Side-chain requirements for a minibinder against elongation factor P--(R)-beta-lysine ligase

The site on this Lentisphaerota enzyme, elongation factor P--(R)-beta-lysine ligase, is crowded with charge. Glutamates lie among arginines and lysines, with nonpolar patches between them, so a binder must cover those patches while compensating the polar groups it shields from water. The 66-residue binder presents two helices and a C-terminal loop. All structures and outcomes here are computed predictions, and real binding may differ.

Target sequence: MPNASAKAESSSPSFEHLVSVAKVLPVRAKIASLLRAAFEAAHFIEVETPVGILAPAAEEYIEAPRSEGFFLRTSPELQMKRLLAAGMERIYQLGPCFRMGENGRRHRSEFTLLEFYQAGAGYRELLDFTQSFLLSVCRGLHGDSSFSFNGQKISLEKLEIIPVREAFRRFAGRDADQCAEEDSLFERVLVEKVEPSLPKDRPCVLIDYPVRFGAFARPKASDPTLAERWEMYLGGIELANTYGELIDPAVQRERFRRFAETRRKMKLTEYPEPSAFLEAIDRGIPECAGSALGFDRLVMLLSDHTDIAEISFPLDS

Starting binder: MTYYEMLIIRLEKRYAELLAEVERKGGDATKDELETLEESKRVIPKVYYRDLRYKRRGNFFPPFRF

Folding the sequences together gives this model.
Amino acid sequence: MPNASAKAESSSPSFEHLVSVAKVLPVRAKIASLLRAAFEAAHFIEVETPVGILAPAAEEYIEAPRSEGFFLRTSPELQMKRLLAAGMERIYQLGPCFRMGENGRRHRSEFTLLEFYQAGAGYRELLDFTQSFLLSVCRGLHGDSSFSFNGQKISLEKLEIIPVREAFRRFAGRDADQCAEEDSLFERVLVEKVEPSLPKDRPCVLIDYPVRFGAFARPKASDPTLAERWEMYLGGIELANTYGELIDPAVQRERFRRFAETRRKMKLTEYPEPSAFLEAIDRGIPECAGSALGFDRLVMLLSDHTDIAEISFPLDS
Amino acid sequence: MTYYEMLIIRLEKRYAELLAEVERKGGDATKDELETLEESKRVIPKVYYRDLRYKRRGNFFPPFRF
Repeated sequence: MPNASAKAESSSPSFEHLVSVAKVLPVRAKIASLLRAAFEAAHFIEVETPVGILAPAAEEYIEAPRSEGFFLRTSPELQMKRLLAAGMERIYQLGPCFRMGENGRRHRSEFTLLEFYQAGAGYRELLDFTQSFLLSVCRGLHGDSSFSFNGQKISLEKLEIIPVREAFRRFAGRDADQCAEEDSLFERVLVEKVEPSLPKDRPCVLIDYPVRFGAFARPKASDPTLAERWEMYLGGIELANTYGELIDPAVQRERFRRFAETRRKMKLTEYPEPSAFLEAIDRGIPECAGSALGFDRLVMLLSDHTDIAEISFPLDS
Repeated sequence: MTYYEMLIIRLEKRYAELLAEVERKGGDATKDELETLEESKRVIPKVYYRDLRYKRRGNFFPPFRF
């Protein structure tokens, strides 16, 4: 945009910001290289699925940006599950995803997501694998299983797993199941009491959410009021979200129907039916678990940057 | 202003308008209008707490899978 470039020096990111980010880019590249090595050693195959898609994963209020006759993906989930149905067993992808948002110093609509799936694994196996590859990356980058972030020394060996029921009792004095029965109460208690109280010196995992907060996670067989879901926090930052994947075709269709109804009622974008994914789930997606990890967040943590703008290419013109 | 801040404003405006219309209609309000009011009461706080998690963490982190 030739005529707009003359204004870059007043309130926009400057060349000095780019110089600062450029010092972080080699560290980002090293983290990516170490991550790929860890996945390849675990026999995962890197895949690349379309960024431009016709039918995003239908969620209640997350909006996918449009591009011409398609949407920019919010995650590769539906397409990677199609690959599982086609017979792939251990797959990962590191690439761009998009969600509607205001771009600025503190906000980015484009982000890099690490997403992976393993057929025949449960969500607990993916937890073990996640700790394993984080250790491998940290050791490769820092020569140690510990690192510093925001004035806090963090030890990746000290993993703490807390059931959501226990976390609500311990940090909020509340019954998680009762909170889940009331409009917004679960989310309020989680955000205002539980999440701020989580240990910051180690990976902390909230596990086994009430099933109504399970989204695309399957109900837990031993207690169907819970979903096979965990979220990992590191340095106070939500890093990863993992499911035992929902593969029942009827349940999946009902969830899509409910999300579409909500979007219609709220006058949000109505997405096309994901018919190719529905065909794949009808043909059979194997028992599996899947995880999404914020790669930009991982870079921030391992390079000790507390603001995403410090590690992000400037959004300028 | 973030996308979610703008979304909350839009949803709250629509909720207030629909509530006023339902109150004006009384017993003539449709089932769909009543259900939309109830759904709005469920959805608006979810958007609010997503936006709050986003701001509270000091980083640009919407949930990756909800």

Mutations always refer to the binder. Each mutant is made from and compared with the working design, the best sequence up to that point.

R53I/F64V leaves predicted binding about the same. In helix 2, Ile53 keeps the arginine's contact with target Val191 but loses its salt bridges to Glu195, Glu231 and Glu238. In the loop, Val64 lies against target Ala292 and Leu293 instead of Leu113 and Gly294. The bridges may add little, or the mutations may offset each other. Neither is kept.

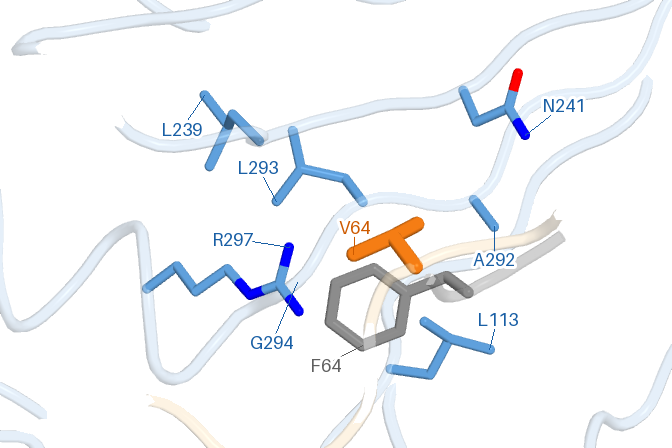
F64V near target Leu113, Ala292 and Leu293, with the old side chain gray, the new one orange and target residues blue. These views use one predicted model apiece and draw its polar contacts as dashes; the text follows the consensus of the predictions, so the two can differ.

R57N is predicted to strengthen binding and enters the working design. Arg57, at the end of helix 2, pairs with target Glu195 and Glu238, whereas asparagine only grazes Ile237. Elsewhere, binder Arg50 gains a hydrogen bond to target Tyr61. The lost salt bridges do not explain the gain, although confining and desolvating a long arginine may cost more than they return.

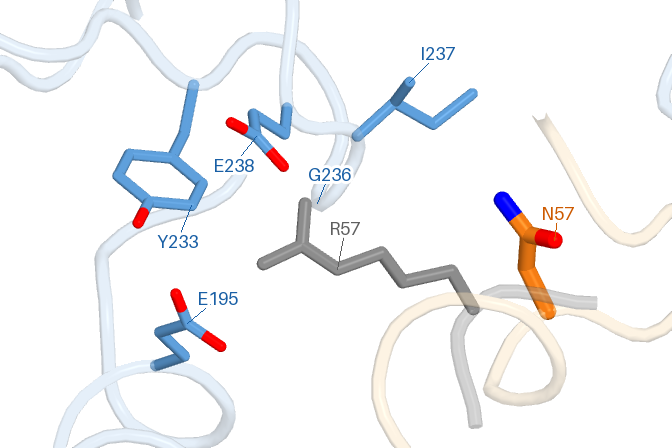
R57N with target Glu195, Ile237 and Glu238.

R14Q/F66H gives a predicted gain, and both mutations are carried forward. In helix 1, Gln14 preserves a hydrogen bond to the backbone of target Met266 while removing a positive charge beside Lys267. At the binder's C terminus, His66 hydrogen-bonds to target Glu59, against which phenylalanine only rests. Reduced repulsion or the new polar partner could be responsible.

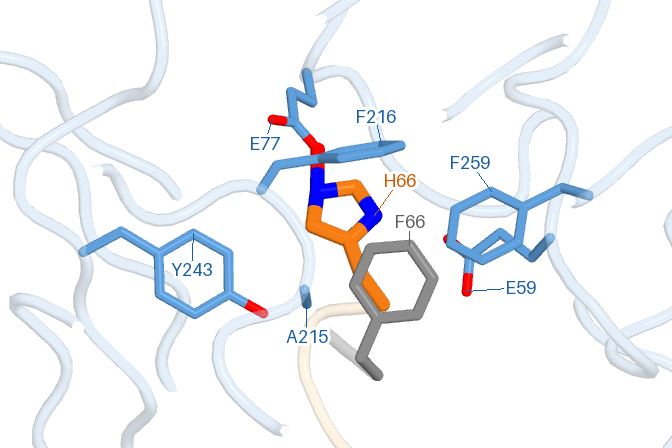
F66H with target Glu59, Ala215 and Phe259.

F60A/F61P is predicted to stabilize the complex and is adopted. In the loop, Ala60 retains contact with target Ile308, Pro61 meets target Phe111, and both form backbone hydrogen bonds to target Arg297. Smaller side chains and proline's rigidity may help seat the main chain, though their contributions cannot be separated.

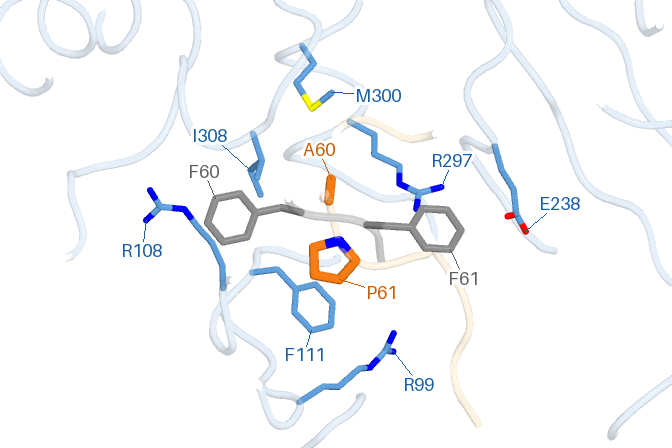
F60A/F61P with target Phe111, Arg297 and Ile308.

R10F/A60D is expected to hurt binding and is set aside. Position 10, in helix 1, only skims the target with either side chain. Asp60 adds a salt bridge to target Arg297 but also approaches the negative charge of Asp296, and binder Pro62 and Phe64 lose their backbone bonds to target Arg99. Repulsion may therefore unsettle the loop.

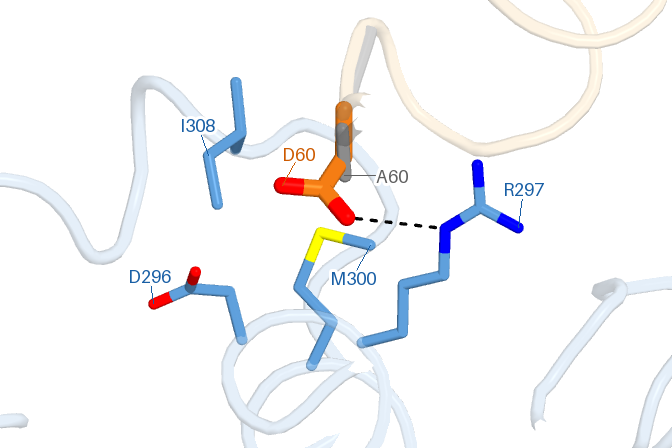
A60D with target Asp296, Arg297 and Ile308.

L52V/R53K performs much like the working design in silico and is not kept. Both helix 2 positions still touch target Val191, and Lys53 bridges to target Glu238 as well as the existing partner, Glu195. These conservative exchanges appear to preserve the local chemistry.

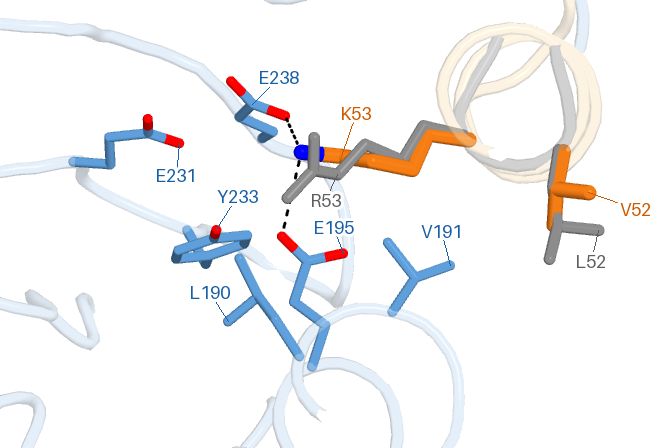
L52V/R53K with target Val191, Glu195 and Glu238.

L7H/P45D brings a large predicted loss and is discarded. In helix 1, His7 replaces a glancing leucine contact with a hydrogen bond to the backbone of target Tyr61. In helix 2, Asp45 adds a hydrogen bond to target Ser184, which proline simply touches. Meanwhile, binder Gln14 loses its bond to target Met266, and binder Asp32 its bridge to target Arg264. The helices may shift, or aspartate may suit this acidic stretch poorly.

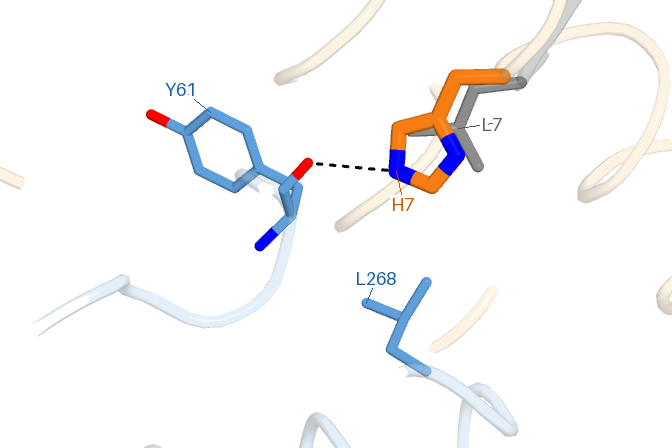
L7H with target Tyr61 and Leu268.

G58N/P61I is predicted to weaken binding, so the working design stands. Binder Gly58 makes a main-chain hydrogen bond with target Ile308, whereas Asn58 bonds to target Thr306, and neighbouring binder Asn59 loses its bond to target Asp307. Ile61 keeps proline's partners. Glycine and proline have unusual backbone preferences, which the loop's shape may depend on.

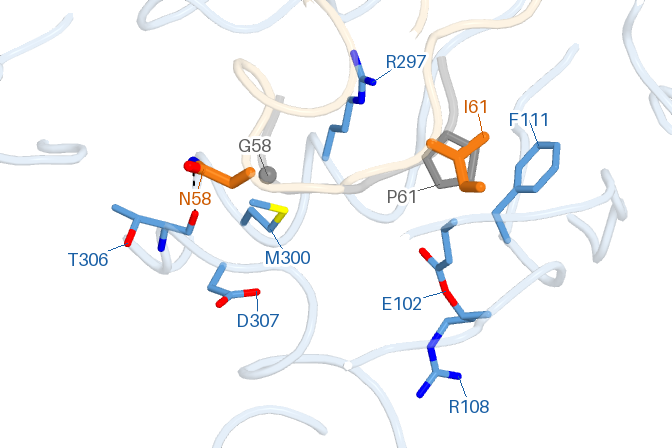
G58N/P61I with target Phe111, Arg297 and Thr306.

L7Y/R53Y underperforms by a wide margin in silico and is dropped. Tyr7 engages target Tyr61 and Leu268 more fully than leucine does. Tyr53 exchanges arginine's contacts with target Val191 and Glu195 for hydrogen bonds to Glu238 and Arg297. Binder Gln14 and Arg42 lose their respective bonds to target Met266 and Asp183, suggesting that one or both rings displace the helices.

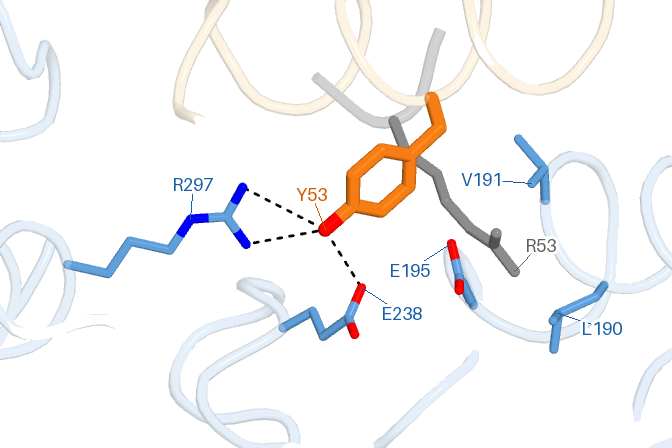
R53Y with target Val191, Glu195, Glu238 and Arg297.

N57S has little predicted effect, and asparagine stays. Serine keeps the contact with target Ile237 but gives up hydrogen bonds to Arg297 and the Glu238 backbone. Those bonds seem dispensable, which suggests that the benefit of R57N comes mainly from removing arginine.

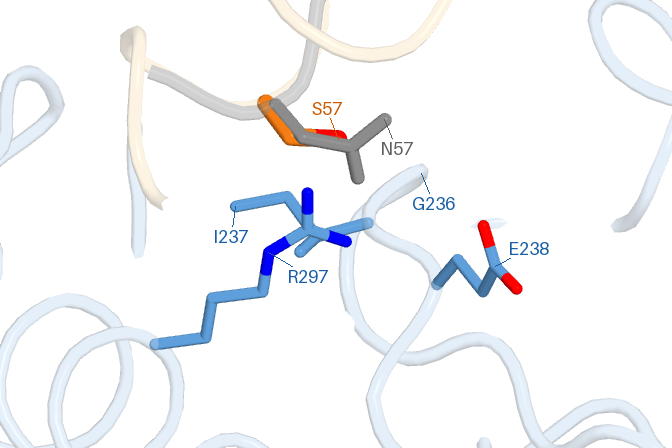
N57S with target Ile237, Glu238 and Arg297.

Q14R/V47L is predicted to destabilize the complex and is not retained. Arg14 adds a hydrogen bond to the backbone of target Lys267 but returns a positive charge to that lysine's vicinity. In helix 2, Leu47 rests on target Tyr61 as valine does, while binder Tyr49 loses its bond to target Glu192. Either the charge or the added bulk could account for the loss.

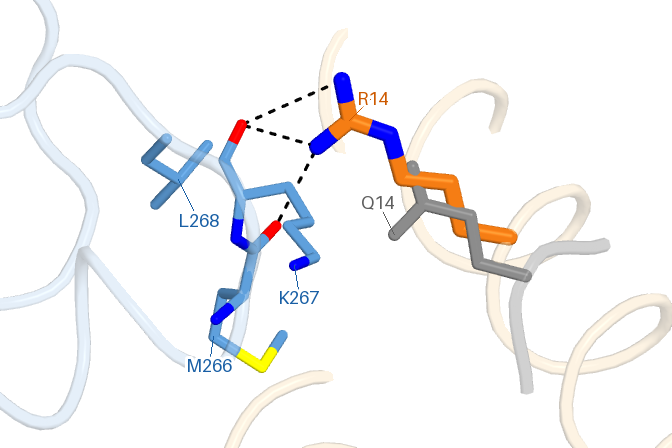
Q14R with target Met266, Lys267 and Leu268.

R50A/F64H outperforms the working design in silico and replaces it. In helix 2, Ala50 maintains contact with target Tyr61 without arginine's length or charge. His64 keeps the backbone bond to target Arg99 and trades phenylalanine's packing against Ile62 and Arg99 for Glu238 and Asn241, hydrogen-bonding to the glutamate. A polar ring plausibly suits these neighbours, although Ala50 may also contribute.

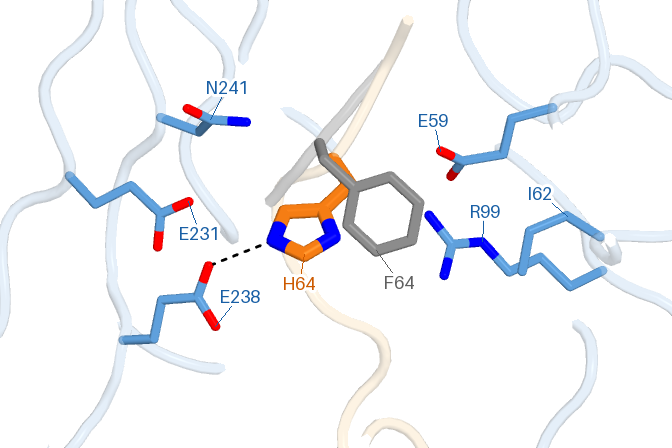
F64H with target Arg99, Glu238 and Asn241.

T2L/K46H gives a predicted loss and is left out. Near the binder's N terminus, threonine has no stable partner and leucine merely brushes target Glu102. In helix 2, His46 reaches target Tyr61 and Glu187 but forfeits lysine's salt bridges to Glu60 and Asp183. A mostly neutral histidine is probably a poor substitute between two carboxylates.

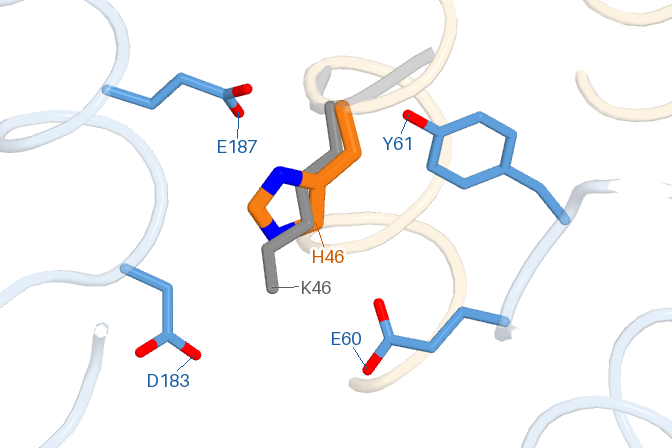
K46H with target Glu60, Tyr61, Asp183 and Glu187.

H66Y is expected to leave binding essentially unchanged, so histidine remains. His66 hydrogen-bonds to target Ala58 and, through its backbone, to Glu77, Phe216 and Tyr243, whereas tyrosine makes only faint contacts. The contacts do not explain why this costs so little.

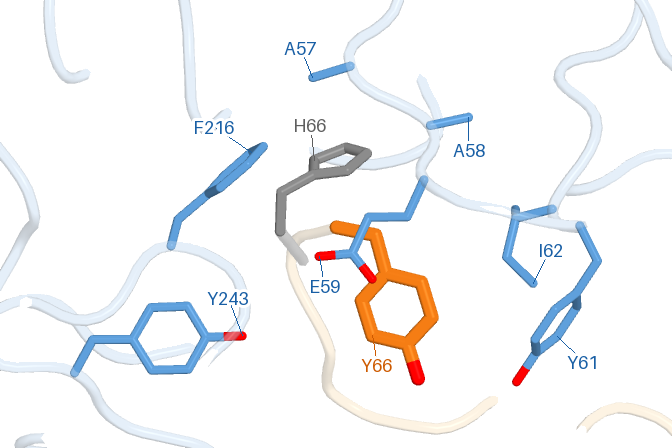
H66Y with target Ala58, Glu59, Phe216 and Tyr243.

E35K/V47R is predicted to weaken binding greatly and is rejected. In helix 2, position 35 switches its salt bridge from target Lys265 to Glu261, and binder Asp32 moves from target Arg264 to Lys265. Arg47 keeps valine's contact with target Tyr61 and bonds to its backbone, while binder Tyr3 loses its own bond there. The new interactions seem to compete with existing ones, but neither mutation is tested alone.

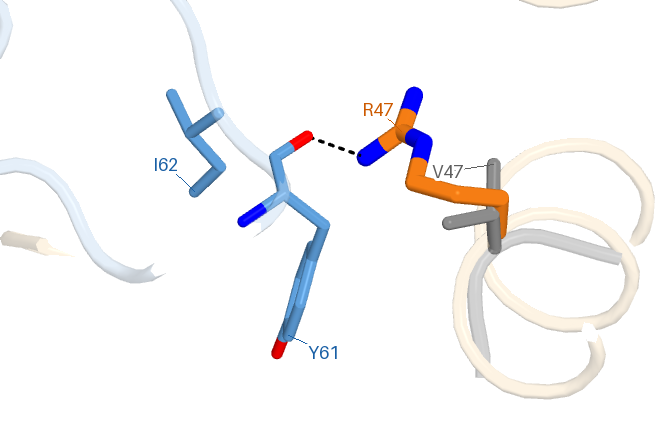
V47R with target Tyr61 and Ile62.

The best design overall is R14Q/R50A/R57N/F60A/F61P/F64H/F66H. It far outperforms the start in silico, and its interface is predicted with confidence.

Final binder: MTYYEMLIIRLEKQYAELLAEVERKGGDATKDELETLEESKRVIPKVYYADLRYKRNGNAPPPHRH

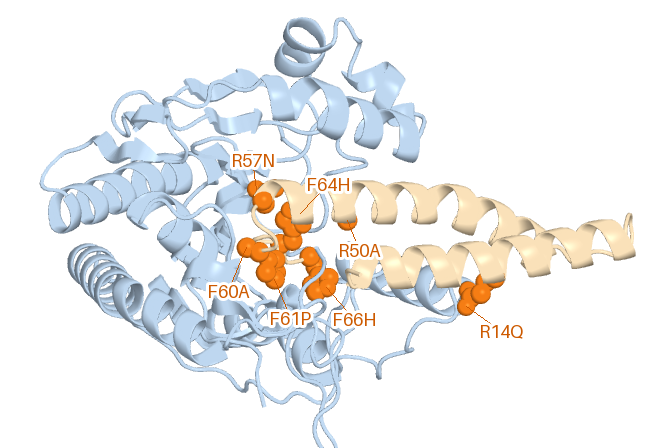
The final complex, with the target pale blue, the binder pale orange and side chains that differ from the start as orange spheres.

The predictions favor helices that cover the target's nonpolar patches: binder Leu11 and Val43 on target Met266, compact Val47 and Ala50 on target Tyr61, and Tyr49 and Leu52 on target Val191. Binder Arg42 and Lys46 supply positive charge to target Glu60 and Asp183, as binder Arg65 does to target Glu77 and Glu245. Several of these positions are never varied, so their roles rest on modelled contacts alone.

Elsewhere in the binder, the predictions favor neutral Gln14, a short polar residue at 57, Gly58, Ala60 and Pro61 to bring the loop backbone against target Arg297 and Ile308, histidine at 64, and histidine or tyrosine at 66. They disfavor mutants with aromatic rings at 7, longer side chains at 47, aspartate at 45 or 60, or no firm positive charge at 46, although each warning comes from paired mutations. On this highly charged surface, an extra salt bridge or hydrogen bond does not by itself ensure a predicted gain.